User: The target is elongation factor 1-beta from Methanococcus maripaludis, and the binder is a nanobody.

Target sequence: MATVIAKVKVMPTSPEVDKESLKATLKELVENNDAKCRGVSDEPLAFGLYTVFVMVEMEEKEGGMDPIEEAMNALENVESAEVVELSLV

Starting nanobody: QVQLQESGGGLVQAGDSLRLSCTTSGSTFGFPRMGWFRQAPGEEREFGASITYRGRTNYADSVKGRFTISRDNAKNTVYLQMNSLKAEDTAVYYCAASRIVDGFTLDTVNYWGQGTQVTVSS

Structure prediction before any mutation:
């Protein structure tokens, strides 16, 4: 089984979403879904809005990142979550 | 080993439609962006259409309104529906996959199919 590293770009619903709280929620979500969170970072975007990047490590399996991506998109304070980079090892 | 397998090419008449398919094997993860490039005789390989895993599409100006790209993530398959074909659409069509969602250029594509010939006669 190959290890996959996925970079997920997460957009909060508004600038008022607490950055550190969202990052902690995303880390816990990843770790509750059979994956390791390699890191969570953020970058300013515009007008106080920020972007969060989550680095997810997991074994290659059927469905891939779909369960994690779907769970992130279901969070109330998340506008969108998308895998923006995959590394197949 | 990741492989992209095209199918559906052939000889058609101007005005006809054709549907290309590209199936990925050797990976259970869907690629963030997949699509099609084409290469006419004597020309450089050029962008045709792309689609992200979540379904956002982009098209070259020369094919907008005539070609439609779609993907079935459960089957790891990307489709190119080509309508109102013209002689200038004659080319080898290459399936392409990228590990990154941004860009979709000869430099950012990680995997190429072998190509399928589409020939449009007048």
């Amino acid at each position: 089984m190959a290890t996959v590293i996925a970079k997920v770009k997460v957009m909060p619903t508004s600038p008022e979403v607490d950055k550190e709280s969202l990052k902690a929620t995303l880390k816990e979500l990843v770790e509750n879904n059979d994956a390791k969170c390699r890191g969570v970072s953020d970058e300013p975007l515009a007008f106080g809005l920020y972007t969060v990047f989550v680095m997810v490590e997991m074994e290659e399996k059927e469905g891939g990142m779909d369960p994690i991506e779907e769970a992130m998109n279901a969070l109330e304070n998340v506008e969108s979550a998308e895998v923006v980079e995959l590394s197949l090892v | 080993q990741v492989q992209l397998q095209e199918s559906g090419g052939g000889l058609v008449q101007a005005g006809d439609s054709l549907r290309l398919s590209c199936t990925t094997s050797g990976s259970t993860f869907g690629f963030p962006r997949m699509g099609w490039f084409r290469q006419a005789p004597g020309e450089e390989r050029e962008f045709g259409a792309s689609i992200t895993y979540r379904g956002r599409t982009n098209y070259a100006d020369s094919v907008k309104g005539r070609f439609t790209i779609s993907r079935d993530n459960a089957k790891n398959t990307v489709y190119l529906q080509m309508n109102s074909l013209k002689a200038e659409d004659t080319a080898v069509y290459y399936c392409a996959a990228s590990r990154i969602v941004d860009g979709f250029t000869l430099d950012t594509v990680n995997y190429w199919g072998q190509g399928t010939q589409v020939t449009v006669s007048s």

Where does the nanobody sit?

Expert: It covers an acidic site with a hydrophobic patch, formed mainly by the target's strand from Ala81 to Leu88, the loop around Glu60 and the helix carrying Asp66 and Glu69. The nanobody's CDR1 meets the loop and the patch, CDR2 reaches the helix, and CDR3 runs along the strand. Numbering is sequential along each chain and follows no antibody scheme. All structures and binding effects here are computed predictions, with no laboratory measurement behind them.

User: The first step combines Y53H and V101L in the binder. What happens?

Expert: Tyr53 in CDR2 hydrogen-bonds to and rests against the target's Asp66. Val101 in CDR3 touches the target's Val84, and their backbones share a hydrogen bond. The double variant is a better predicted binder and becomes the running best. His53 keeps the bond to Asp66 without the packing, while Leu101 retains valine's contacts and also reaches the target's Glu82. Elsewhere, the binder's Ser27 gains a hydrogen bond to the target's Glu60. Leucine's longer reach may help, but neither swap can be credited alone.

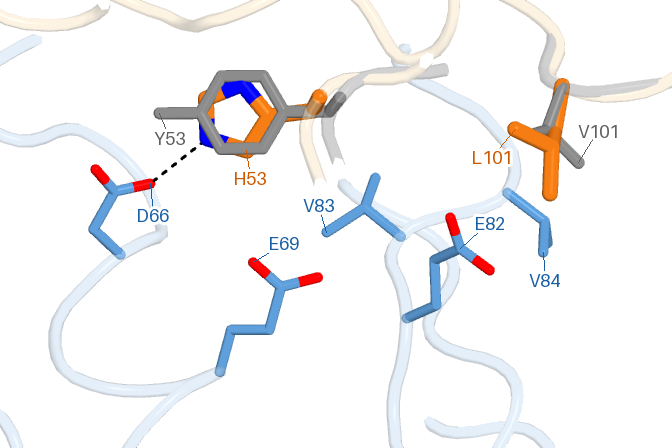
Y53H and V101L near target Asp66, Glu82 and Val84, with old side chains gray, new ones orange and target residues blue. Throughout, dashed lines are the polar contacts of just the one model drawn; the text counts only contacts that most of the models share.

User: What about G26I?

Expert: Gly26 in CDR1 only grazes the target's Glu60. Predicted affinity falls, so glycine stays. Isoleucine makes the same marginal contact, which leaves the result unexplained. Possibly the loop needs glycine's backbone freedom.

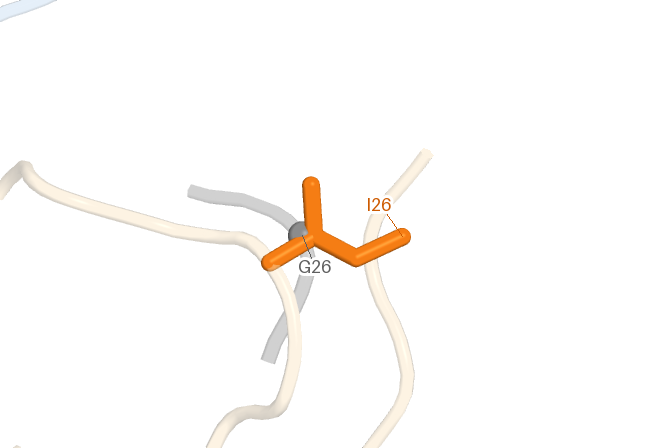
G26I, with no target residue close enough to be drawn.

User: How does R99N fare?

Expert: Arg99 in CDR3 lies against the target's Leu86, with a hydrogen bond between their backbones. The variant is expected to be a weaker binder and is set aside. Asn99 keeps both interactions, so the contacts offer no clear cause. A short polar side chain may be a poorer neighbor for Leu86 than arginine's long hydrocarbon stem.

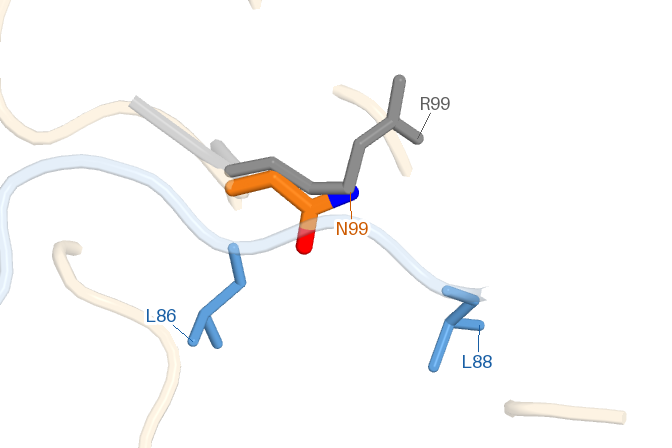
R99N beside target Leu86 and Leu88.

User: What does T28A do?

Expert: Thr28 in CDR1 hydrogen-bonds through its backbone to the target's Glu60. It also touches the target's Lys61 and bonds to that residue's backbone. Predicted affinity is about unchanged, and the running best keeps threonine. Ala28 loses the bond to Lys61 but preserves the rest, suggesting that the threonine hydroxyl contributes little.

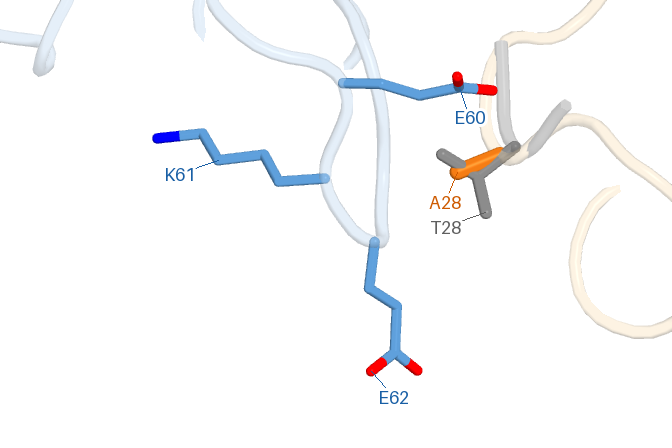
T28A beside target Glu60, Lys61 and Glu62.

User: And T28R together with R54S?

Expert: Thr28 holds the target's Glu60 and Lys61 as just described. Arg54 in CDR2 forms a salt bridge with the target's Glu69 and leans on both Glu69 and Glu82. The predicted effect is strongly negative, and neither swap is kept. No reliable binding arrangement emerges, so there are no new contacts to describe. Serine is probably too short to replace Arg54, and arginine could crowd position 28, but this step cannot separate the two.

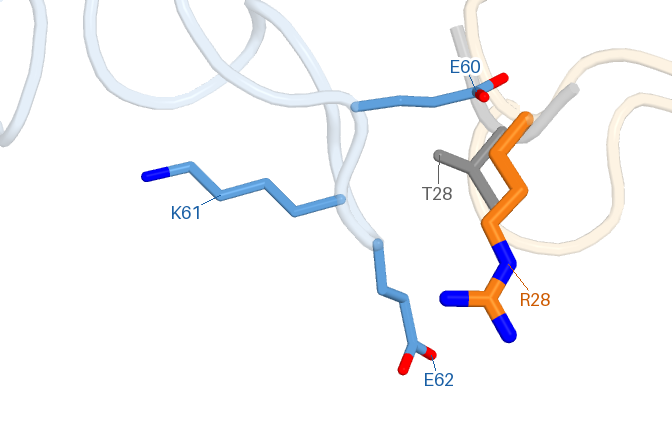
T28R near target Glu60, Lys61 and Glu62.

User: What happens with R54I alone?

Expert: This replaces the same arginine, which spans the target's Glu69 and Glu82. The variant is a much poorer predicted binder and is dropped. Again the nanobody cannot be placed with confidence. A branched hydrocarbon offers those carboxylates neither charge nor hydrogen bonds, which probably makes it a poor fit here.

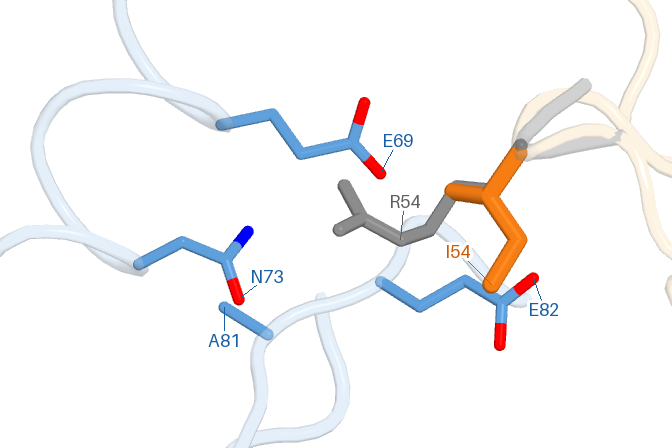
R54I, laid onto the earlier design's pose, near target Glu69, Asn73, Ala81 and Glu82.

User: How does L101G turn out?

Expert: Leu101 nestles against the target's Glu82 and Val84 and shares a backbone hydrogen bond with Val84. Predicted affinity falls sharply, so leucine remains. Gly101 keeps only the backbone bond. The binder's Pro32 now touches Val84, but its Ser27 and Ile100 lose their contacts with the target's Glu60 and Glu85, respectively. Removing the side chain likely costs packing and loosens CDR3, with effects across the interface.

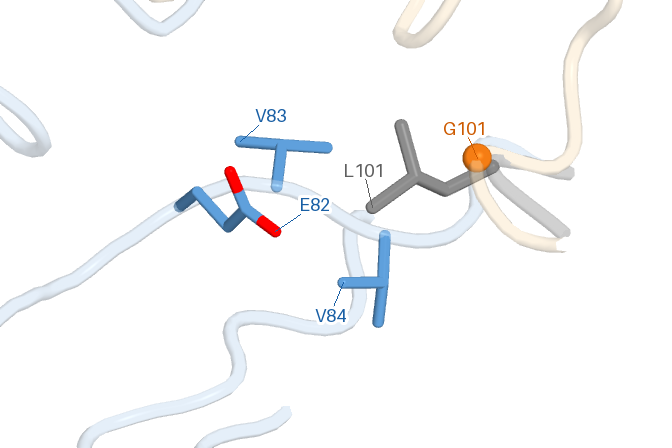
L101G beside target Glu82, Val83 and Val84.

User: What about R54Q?

Expert: Arg54 still has its salt bridge to the target's Glu69 and its packing against Glu69 and Glu82. The variant is expected to be a stronger binder and becomes the running best. Gln54 touches both glutamates and hydrogen-bonds to Glu69 and to the backbone of the target's Ala81. A positive charge therefore seems unnecessary here, provided the side chain is long and can donate hydrogen bonds.

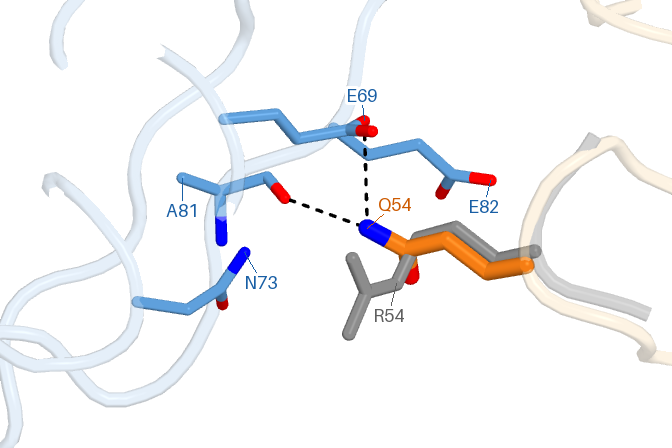
R54Q among target Glu69, Asn73, Ala81 and Glu82.

User: From there, what does Q54N do?

Expert: It shortens the glutamine that links the target's Glu69, Ala81 and Glu82 by one carbon. The predicted effect is negative, and Gln54 is retained. Asn54 hydrogen-bonds to Glu82 but loses the packing and the bonds to Glu69 and Ala81. Since the amide group is the same, reach is the likely difference.

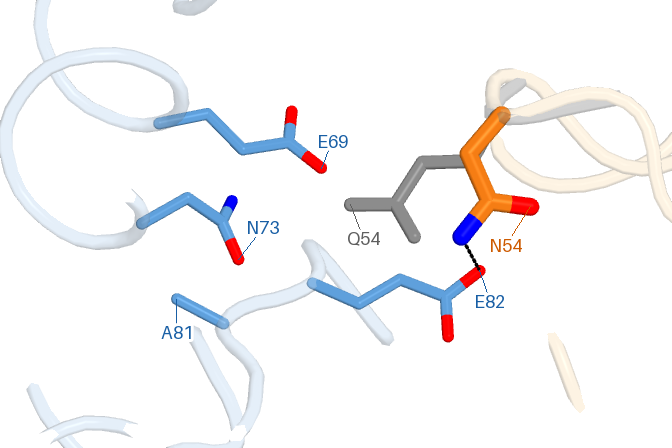
Q54N among target Glu69, Asn73, Ala81 and Glu82.

User: How does R99K compare?

Expert: Arg99 meets the target's Leu86 through packing and a backbone hydrogen bond. The predicted effect is neutral, so the running best stands. Lys99 keeps the bond but loses the packing, which suggests that arginine gains little from that particular contact.

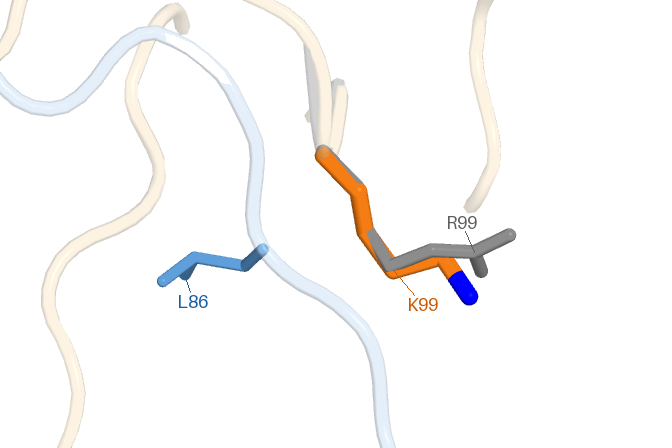
R99K beside target Leu86.

User: And L101P?

Expert: Leu101 covers the target's Glu82 and Val84 and pairs with the backbone of Val84. The variant is expected to be a far weaker binder and is discarded. Its placement on the target is too uncertain to assign contacts. Proline has no backbone NH and restricts the chain's shape, so it probably disrupts pairing with the target strand.

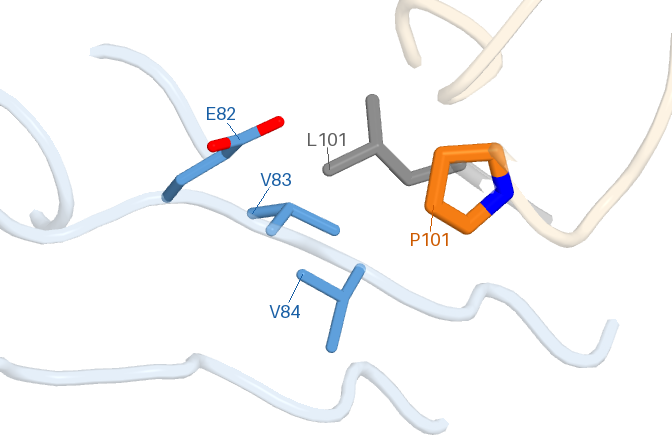
L101P near target Glu82, Val83 and Val84.

User: What comes of S27D?

Expert: Ser27 in CDR1 hydrogen-bonds to the target's Glu60. The variant is a poorer predicted binder, so serine stays. Asp27 presses against Glu60 without that bond, bringing negative charges together, and the binder's Thr28 loses its packing against the target's Lys61. Charge repulsion is the likely cause.

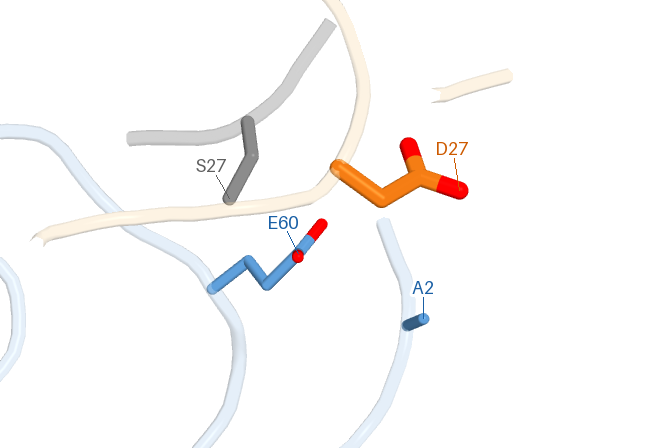
S27D near target Ala2 and Glu60.

User: What about R99L?

Expert: Arg99 rests on the target's Leu86, and their backbones are hydrogen-bonded. Predicted affinity rises, making this the running best. Leu99 has the same kinds of contact, so those alone do not explain the gain. Plausibly, a nonpolar side chain of this shape suits Leu86 better than arginine, lysine or asparagine does.

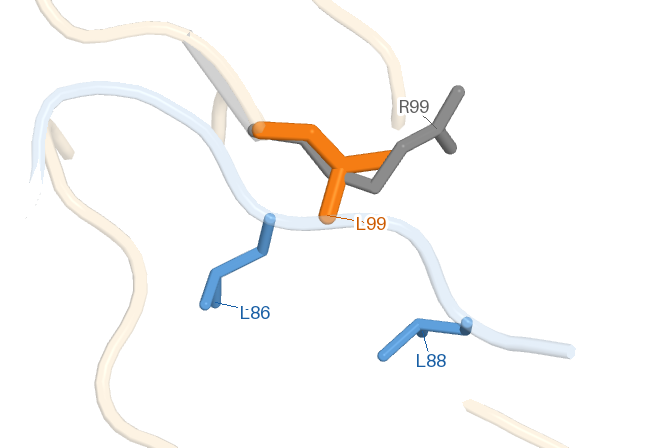
R99L beside target Leu86 and Leu88.

User: What does I100L do?

Expert: Ile100 in CDR3 lies against the target's Glu85. The variant is expected to bind about equally well, and isoleucine is kept. Leu100 touches Glu85 too, so this position appears to tolerate either branching pattern.

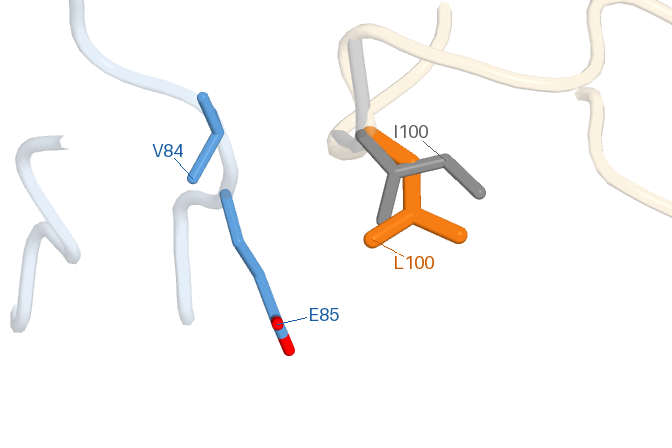
I100L beside target Val84 and Glu85.

User: How do G26A and Y111R fare together?

Expert: Both positions are peripheral: Gly26 brushes the target's Glu60, and Tyr111 in CDR3 brushes the target's Leu88. Predicted affinity falls, and neither swap is carried forward. Neither new residue holds a consistent contact with the target, and the binder's Thr28 loses its backbone bond to Glu60. A shift in CDR1 on replacing glycine would fit the G26I step, but Y111R could also be responsible.

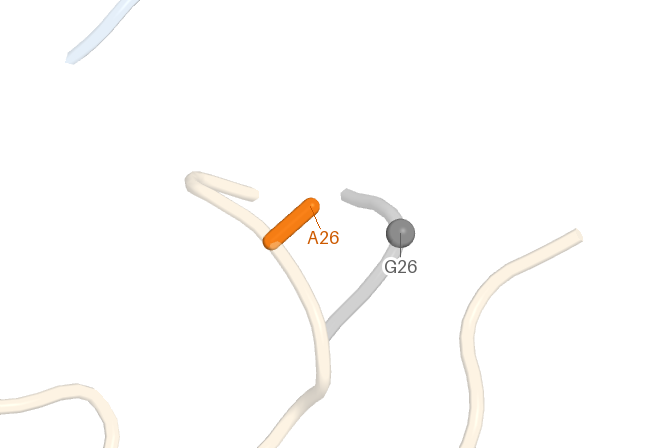
G26A, with the old binder laid onto the new pose and no target residue close enough to be drawn.

User: And L99I?

Expert: Leu99 sits against the target's Leu86 and shares a backbone hydrogen bond with it. The predicted effect is negative, so leucine stays. Ile99 keeps the bond but loses the packing. Lysine loses it too, at no evident cost relative to arginine, so the benefit seems specific to how leucine fits. Isoleucine branches closer to the backbone and may be unable to match that fit.

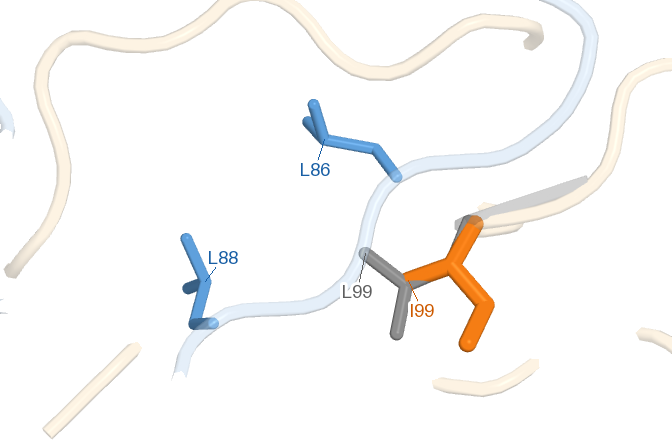
L99I beside target Leu86 and Leu88.

User: Which design is best overall?

Expert: The one carrying Y53H, R54Q, R99L and V101L. It is a far better predicted binder than the starting nanobody, and its interface is modelled with confidence.

Final sequence: QVQLQESGGGLVQAGDSLRLSCTTSGSTFGFPRMGWFRQAPGEEREFGASITHQGRTNYADSVKGRFTISRDNAKNTVYLQMNSLKAEDTAVYYCAASLILDGFTLDTVNYWGQGTQVTVSS

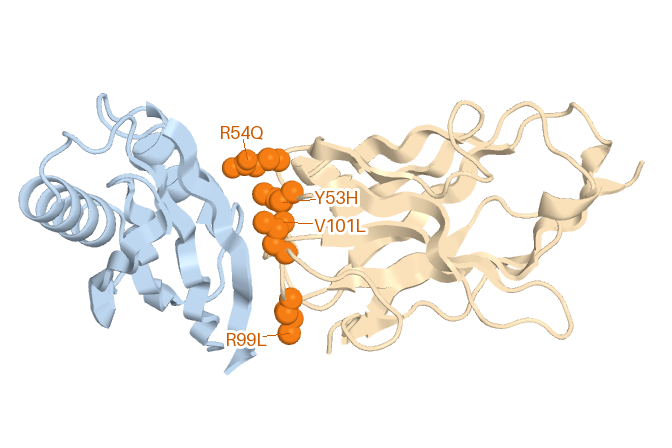
The whole final complex, with the target pale blue, the binder pale orange and side chains that differ from the start as orange spheres.

User: What does this target want from a binder?

Expert: The predictions favor a CDR3 that pairs its backbone with the target's Val84 and Leu86, with leucines at binder positions 99 and 101 adding packing. Between them, position 100 accepts isoleucine or leucine.

In CDR2, they favor a long hydrogen-bond donor at position 54, best of those tried being glutamine, which reaches the target's Glu69 and Ala81. Alongside it, His53 bonds to the target's Asp66, and Arg56 forms a salt bridge with the target's Glu82. In CDR1, Ser27 and the backbone of position 28 hold the target's Glu60, while Phe29 fills the hydrophobic patch around the target's Val4, Met58, Met65 and Leu86, with the binder's Pro32 also against Leu86. Phe29, Pro32 and Arg56 are never swapped, so their value is inferred from contacts alone.

The predictions disfavor a bulky replacement for Gly26, a negative charge at 27, a short or hydrophobic side chain at 54, asparagine or isoleucine at 99, and glycine or proline at 101. Although the site is acidic, at positions 54 and 99 they favor a well-fitting neutral side chain over arginine.